The target is the bacterial competence protein ComEA, possibly a single domain of it.

Target sequence: MRSPFVFLLLSLCFLGSAEAREKLDCPEQININTADFDGFRCLKGVGKKRAEALLQYRAEHGPFVSPMGVAAVLGEKLALRLRYRLQVGN

Starting nanobody, numbered sequentially along the chain: QVQLQESGGGLVQAGGSLRLSCAASGNIGSIYLIGWYRQAPGKEREFVAGIFWDGSTFYADSVKGRFTISRDNAKNTVYLQMNSLKPEDTAVYYCAVLIVSSPYSEDITSYWGQGTQVTVSS

Predicted starting complex, target first:
Amino acid sequence: MRSPFVFLLLSLCFLGSAEAREKLDCPEQININTADFDGFRCLKGVGKKRAEALLQYRAEHGPFVSPMGVAAVLGEKLALRLRYRLQVGN
Amino acid sequence: QVQLQESGGGLVQAGGSLRLSCAASGNIGSIYLIGWYRQAPGKEREFVAGIFWDGSTFYADSVKGRFTISRDNAKNTVYLQMNSLKPEDTAVYYCAVLIVSSPYSEDITSYWGQGTQVTVSS
């Protein structure tokens, strides 16, 4: 069978699945005291470097007592932009 | 619609202390950062210290342990106690308020004072 439709269908399935999963797994609010690497990457403006830095900061200094404590890693402006996405929970 | 007035700058010897004050007037809302930035000649304006609306504080690494920010909510006044001053602390210090006015916007509105000169001689 030399149908180009088979290749196109397989391609679309893989691409659609991967992208949909990554986006659908992010909660609206992120608990910054329990989040792992992927949890932190749910935050807009937080990529690999910043997510690693957040994990390291929390390991070194203990749990955040305020959601705005992320400013120590992300700076004051990004922390403000993210304020509705952050919680410290338990 | 927010006005800021700084005071307390001046000339001081290295190792000395100064206390800056910032009086804010107008409506700053419920979600904000108020604090201090500084700009040395030929350099970019940089963050120094701030207080978020929830009372949590944040400091630049270069001033941690030497500077203390505090707030008098009754008078909408923020203070920066600067101890163990160094020549590299020489700058114009600006009071600033950064406001987020909408939960649906990433835009930050900022208001700035006119600045107060701090000069630290060696």

Nobody has measured binding here: all structures and outcomes come from a structure prediction model.

## Variant 1: D54G

Asp54, in the binder's CDR2, hydrogen bonds to target Ser66. Replacing it with glycine is predicted to impair binding severely, and the nanobody can no longer be placed reliably. Glycine removes the polar side chain and loosens the backbone, either of which could be responsible.

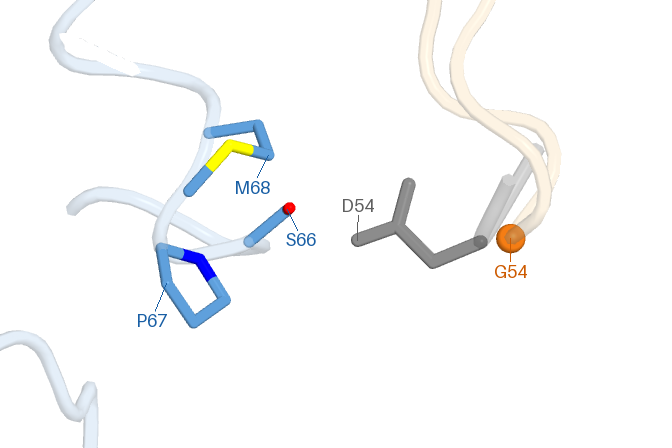
D54G on the parent's pose, with the old side chain gray, the new residue orange, and target Ser66, Pro67 and Met68 blue. Only one of the repeated predictions is pictured each time, with dashes for its possible hydrogen bonds; the discussion ignores those that don't recur across predictions.

## Variant 2: S56E

Ser56 of CDR2 only grazes target Ser66 and Met68. With glutamate here, predicted affinity decreases sharply. Glu56 finds no lasting partner and the pose shifts, separating binder Val100 from target Leu80. A long, charged side chain probably fits poorly beside the methionine.

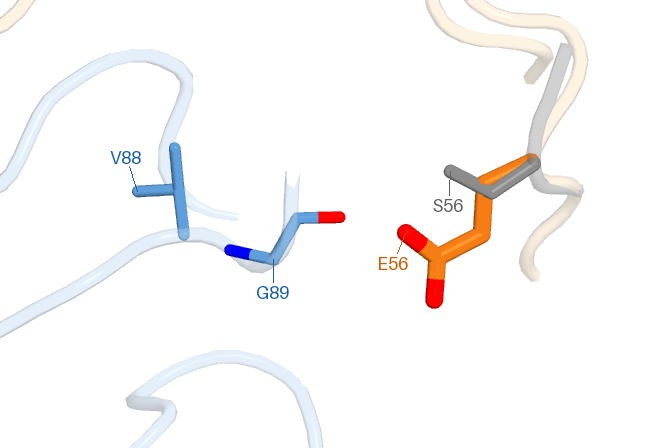
S56E, with the old binder laid onto the new pose and target Val88 and Gly89 drawn.

## Variant 3: L33F

Leu33 in CDR1 rests against target Glu76. Phenylalanine is predicted to improve binding, so this becomes the parent sequence.

Phe33 keeps the same partner, but its surroundings change. Binder Tyr32 now meets target Leu80 and Arg83, and binder Ser56 takes over from Asp54 in bonding to target Ser66, while binder Ile31 and Phe47 lose their contacts. The larger ring may help by reseating the loops.

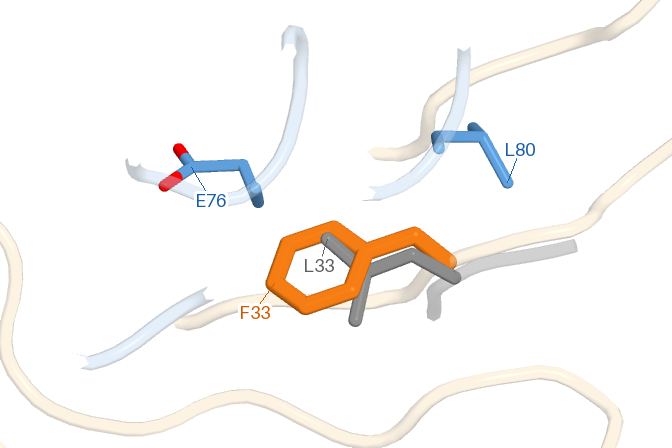
L33F beside target Glu76 and Leu80.

## Variant 4: S105R

Ser105 in CDR3 makes a backbone hydrogen bond with target Arg83. Arginine comes out far behind in the prediction and gives no dependable pose. Adding positive charge near target Arg81 and Arg83 is a plausible cause, as is the extra bulk.

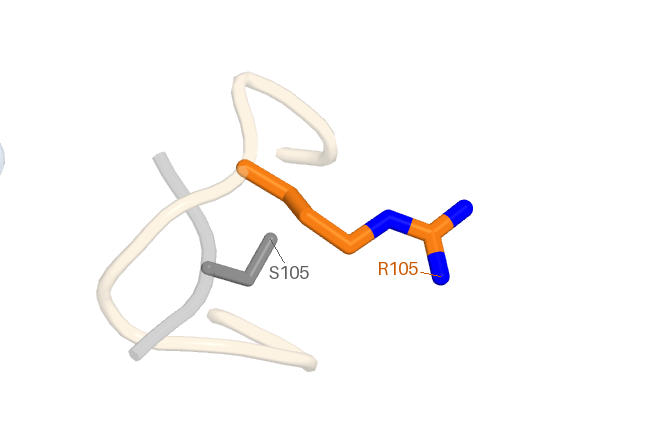
S105R on the parent's pose, with no target residue close enough to draw.

## Variant 5: S56T+E106D

Binder Ser56 hydrogen bonds to target Ser66, and Glu106 in CDR3 forms a salt bridge with target Lys44. The pair of replacements is predicted to be helpful, and both are carried forward.

Thr56 keeps the hydrogen bond and adds packing against target Met68, whereas the shorter Asp106 loses the salt bridge and merely brushes target Arg81. Threonine's extra methyl group is an attractive explanation, but neither replacement is tested alone.

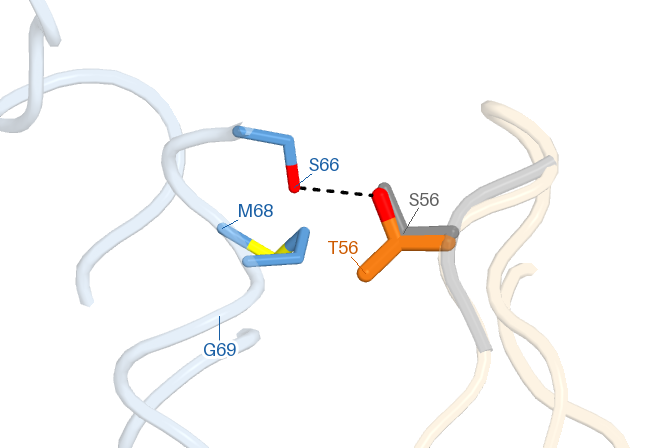
S56T beside target Ser66, Met68 and Gly69.

## Variant 6: T56I

Binder Thr56 bonds to target Ser66 and leans on Met68. Predicted affinity decreases with isoleucine, which touches Ser66 but loses both the hydrogen bond and the Met68 contact. Since both side chains are beta-branched, the missing hydroxyl or the added size is the likely problem.

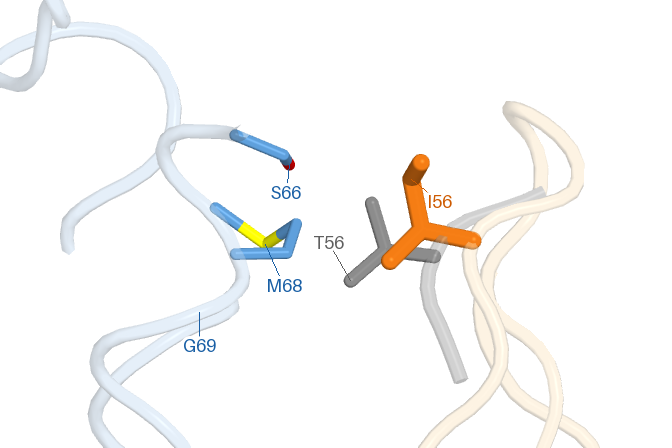
T56I beside target Ser66, Met68 and Gly69.

## Variant 7: T56N+L98Y+I108Y

Along with binder Thr56, next to target Ser66 and Met68, two CDR3 residues change. Leu98 lies against target Glu76, Lys77 and Leu80, and Ile108 against target Lys77, Leu80 and Arg81. The combination is predicted to be very harmful, leaving no well-defined complex. Two tyrosines may crowd this target helix, although the three effects cannot be separated here.

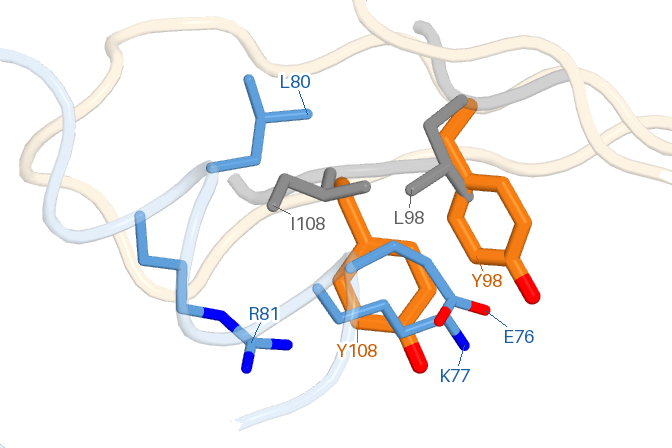
I108Y and L98Y on the parent's pose, with target Glu76, Lys77, Leu80 and Arg81.

## Variant 8: V100L+P103D+S105H

In CDR3, Val100 contacts target Leu80 and Arg83. Binder Pro103 makes backbone hydrogen bonds with target Arg83 and Tyr84, and binder Ser105 with Arg83. This variant falls far behind in the prediction, and its placement is uncertain. Backbone bonds depend on loop shape, which losing a proline and enlarging two neighbors could disturb.

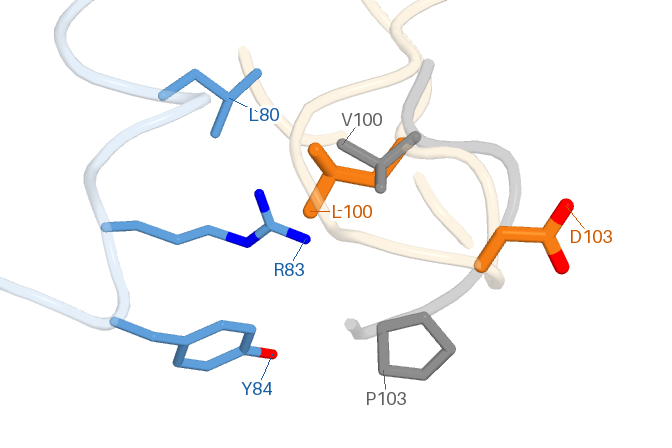
P103D and V100L on the parent's pose, with target Leu80, Arg83 and Tyr84.

## Variant 9: Y32S+T56A+L98F

Binder Tyr32 covers target Leu80 and Arg83, Thr56 engages target Ser66 and Met68, and Leu98 meets target Glu76, Lys77 and Leu80. Together the replacements are predicted to impair binding.

Ser32 hardly reaches Leu80, Ala56 keeps only Met68, and Phe98 loses Leu80. CDR3 also gives up contacts with target Tyr84. New interactions, including binder Phe33 with Leu80 and binder Asp54 with Ser66, apparently do not compensate.

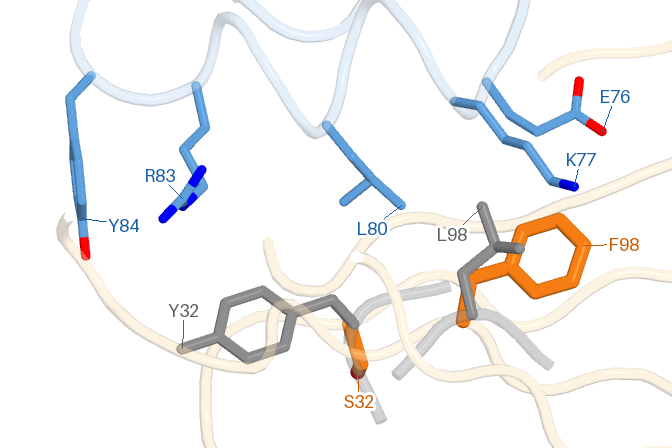
L98F and Y32S with target Glu76, Lys77, Leu80, Arg83 and Tyr84.

## Variant 10: D54S+Y104T+S105W

Binder Asp54 now only skims target Met68, while in CDR3, Tyr104 sits against target Tyr84 and Ser105 has its backbone bond to target Arg83. Predicted affinity decreases steeply, and no convincing pose emerges. Removing one aromatic ring and adding a larger one next door may reshape CDR3, though the CDR2 replacement could also contribute.

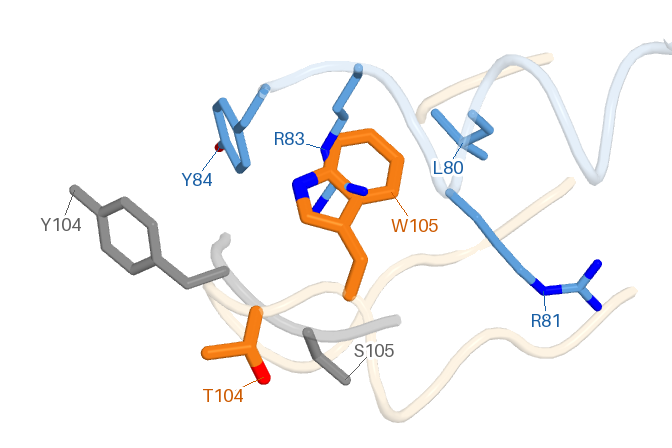
S105W and Y104T on the parent's pose, with target Leu80, Arg81, Arg83 and Tyr84.

## Variant 11: F58W

Phe58 in CDR2 lies on target Ala71 and Glu76. Tryptophan is predicted to be strongly harmful, with no reliable binding geometry. The double ring is probably too large for a position so close to the target's helices.

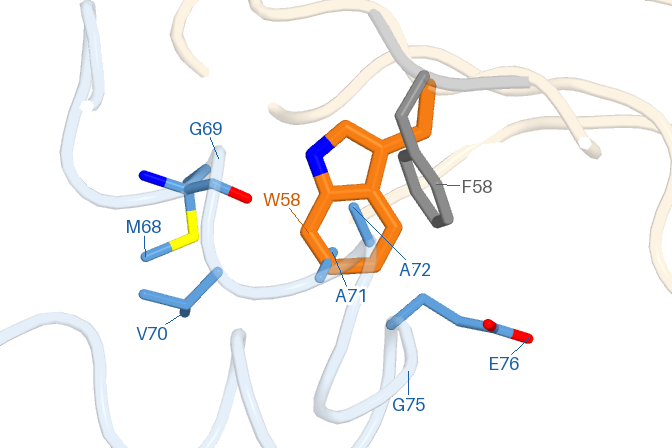
F58W on the parent's pose, with target residues including Met68, Ala71, Ala72 and Glu76.

## Variant 12: Y32H+P103F+Y104S

Binder Tyr32 contacts target Leu80 and Arg83, Pro103 has backbone bonds to target Arg83 and Tyr84, and Tyr104 touches that same tyrosine. The set is predicted to be harmless but no better, so the parent sequence stays.

His32 keeps both partners, while Phe103 and Ser104 make no persistent contact. Elsewhere, binder Asp106 gains a salt bridge to target Lys44, binder Ser105 trades target Arg83 for Arg81, and binder Ile108 leaves target Leu80. The CDR3 tip seems able to exchange one set of contacts for another.

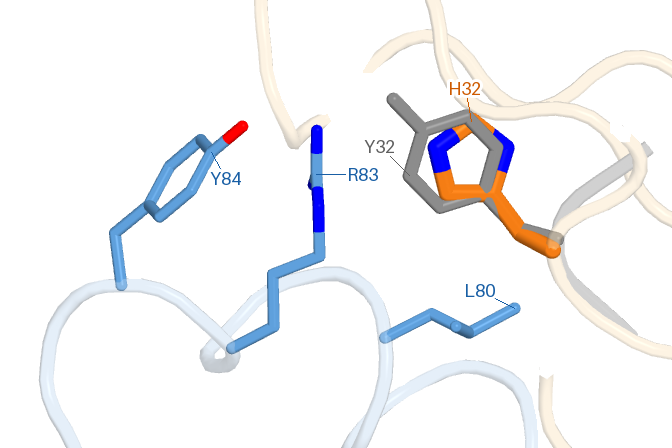
Y32H beside target Leu80, Arg83 and Tyr84.

## Variant 13: F58I+S102D+Y104F

Binder Phe58 touches target Ala71 and Glu76. In CDR3, Ser102 grazes target Arg83 and Tyr104 rests on target Tyr84. This variant comes out ahead in the prediction and becomes the parent sequence.

Ile58 keeps only Ala71, Asp102 still just grazes Arg83, Phe104 has no stable partner, and binder Val100 loses Arg83. These contacts do not explain the gain. Aspartate may offer longer-range attraction to the target's arginines, but no single replacement can be credited.

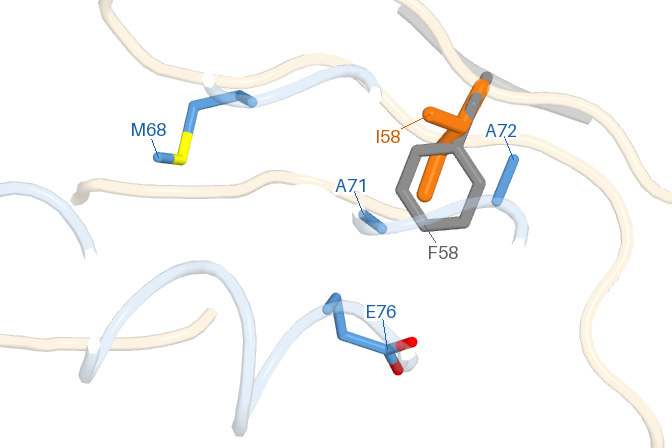
F58I beside target Met68, Ala71, Ala72 and Glu76.

## Variant 14: F52R

Phe52 in CDR2 spans target Met68, Ala71 and Glu76. Arginine is predicted to impair binding greatly, and the model settles on no clear pose. Despite the nearby glutamate, this spot is largely nonpolar, so swapping a ring for a partly buried charge is probably costly.

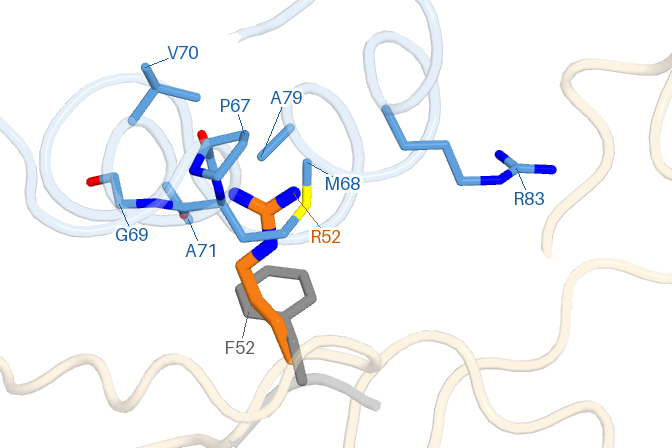
F52R on the parent's pose, with target residues including Met68, Ala71, Ala79 and Arg83.

## Variant 15: T56N

Binder Thr56, still bonded to target Ser66 and touching Met68, becomes asparagine, this time alone. Predicted affinity decreases markedly. Asn56 keeps both interactions, so the contacts do not account for the result; threonine's compact shape may simply fit better. It also means the tyrosines need not be the cause in variant 7.

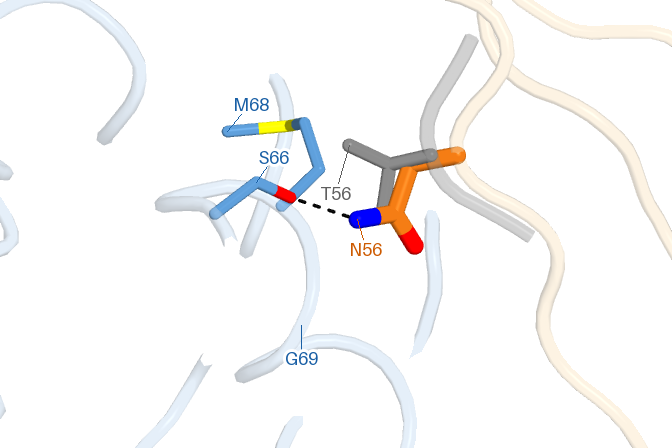
T56N beside target Ser66, Met68 and Gly69.

## Variant 16: Y32E+W53K

Tyr32 in CDR1 and Trp53 in CDR2 both lie against target Leu80 and Arg83, and the tryptophan also reaches target Met68. The charged pair comes out behind in the prediction. Glu32 retains only Leu80, without pairing with Arg83, and Lys53 makes no consistent contact. Binder Phe52 gains Leu80 as binder Val100 loses it. The loss of broad aromatic surface is the likely cost.

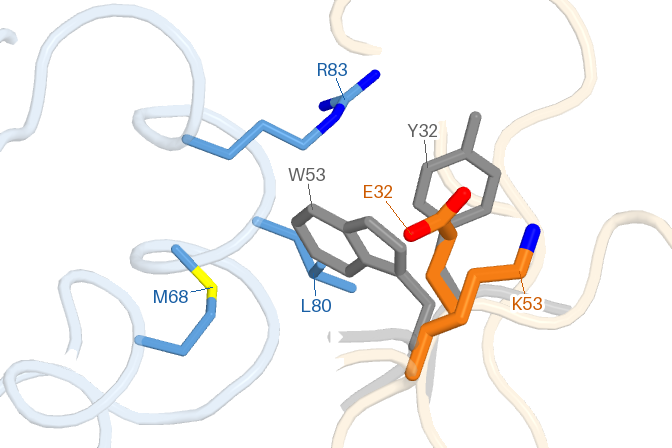
Y32E and W53K with target Met68, Leu80 and Arg83.

## Variant 17: S105D

In the current parent sequence, binder Ser105 only brushes target Arg83. Aspartate leaves predicted affinity essentially unchanged and is not adopted. Asp105 is just as peripheral, probably too loosely engaged for its charge to matter much.

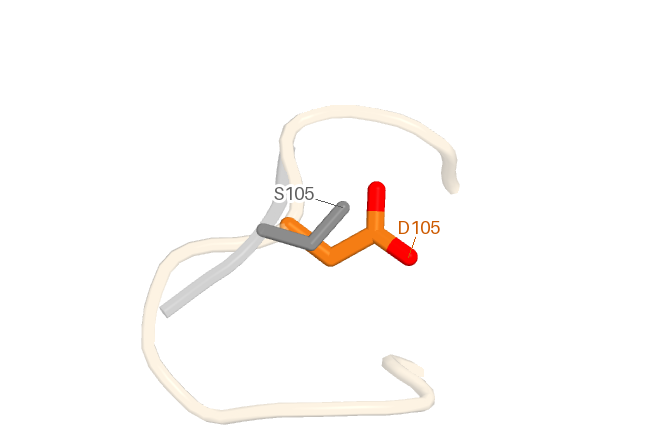
S105D, with no target residue close enough to draw.

## What the predictions favor

The best design is variant 13, which carries L33F+S56T+F58I+S102D+Y104F+E106D and comes out far ahead of the starting nanobody in the prediction, with a confidently modelled interface.

Final sequence: QVQLQESGGGLVQAGGSLRLSCAASGNIGSIYFIGWYRQAPGKEREFVAGIFWDGTTIYADSVKGRFTISRDNAKNTVYLQMNSLKPEDTAVYYCAVLIVSDPFSDDITSYWGQGTQVTVSS

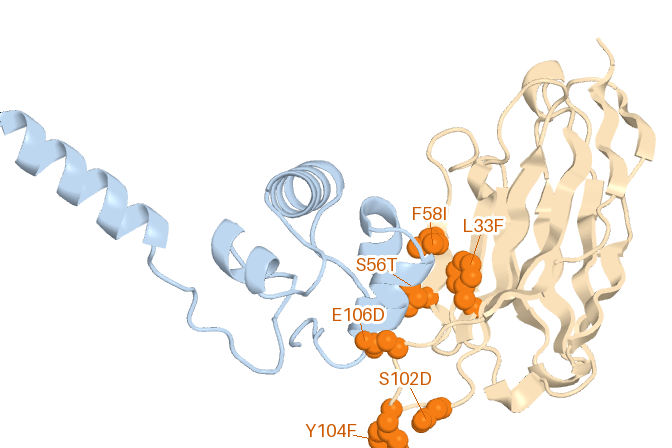
The final complex, with the target pale blue, the binder pale orange and side chains that differ from the start as orange spheres.

The predictions favor a largely nonpolar binder surface over target Met68, Ala71 and Leu80 and the charged side chains around them. Aromatic residues suit binder positions 32, 33, 52 and 53, and framework Tyr37 supplies a hydrogen bond to target Glu76. In CDR3, aliphatic Leu98, Val100 and Ile108 line the target helix around Lys77 and Leu80, while binder Pro103 makes backbone bonds with target Arg83 and Tyr84. Threonine is the preferred residue at binder position 56, combining a bond to target Ser66 with packing on Met68. Position 58 accepts phenylalanine or isoleucine.

On the binder, the predictions argue against glycine at 54, arginine at 52 or 105, tryptophan at 58, and glutamate, isoleucine or asparagine at 56. Charges at 32 and 53 and larger residues at 98, 100 and 108 also look unfavorable, though they appear only in combinations. The CDR3 tip, from 102 to 106, has more latitude: it accommodates aspartate at 102, 105 and 106, but every variant with a bulky residue at 105 is predicted to bind much more weakly.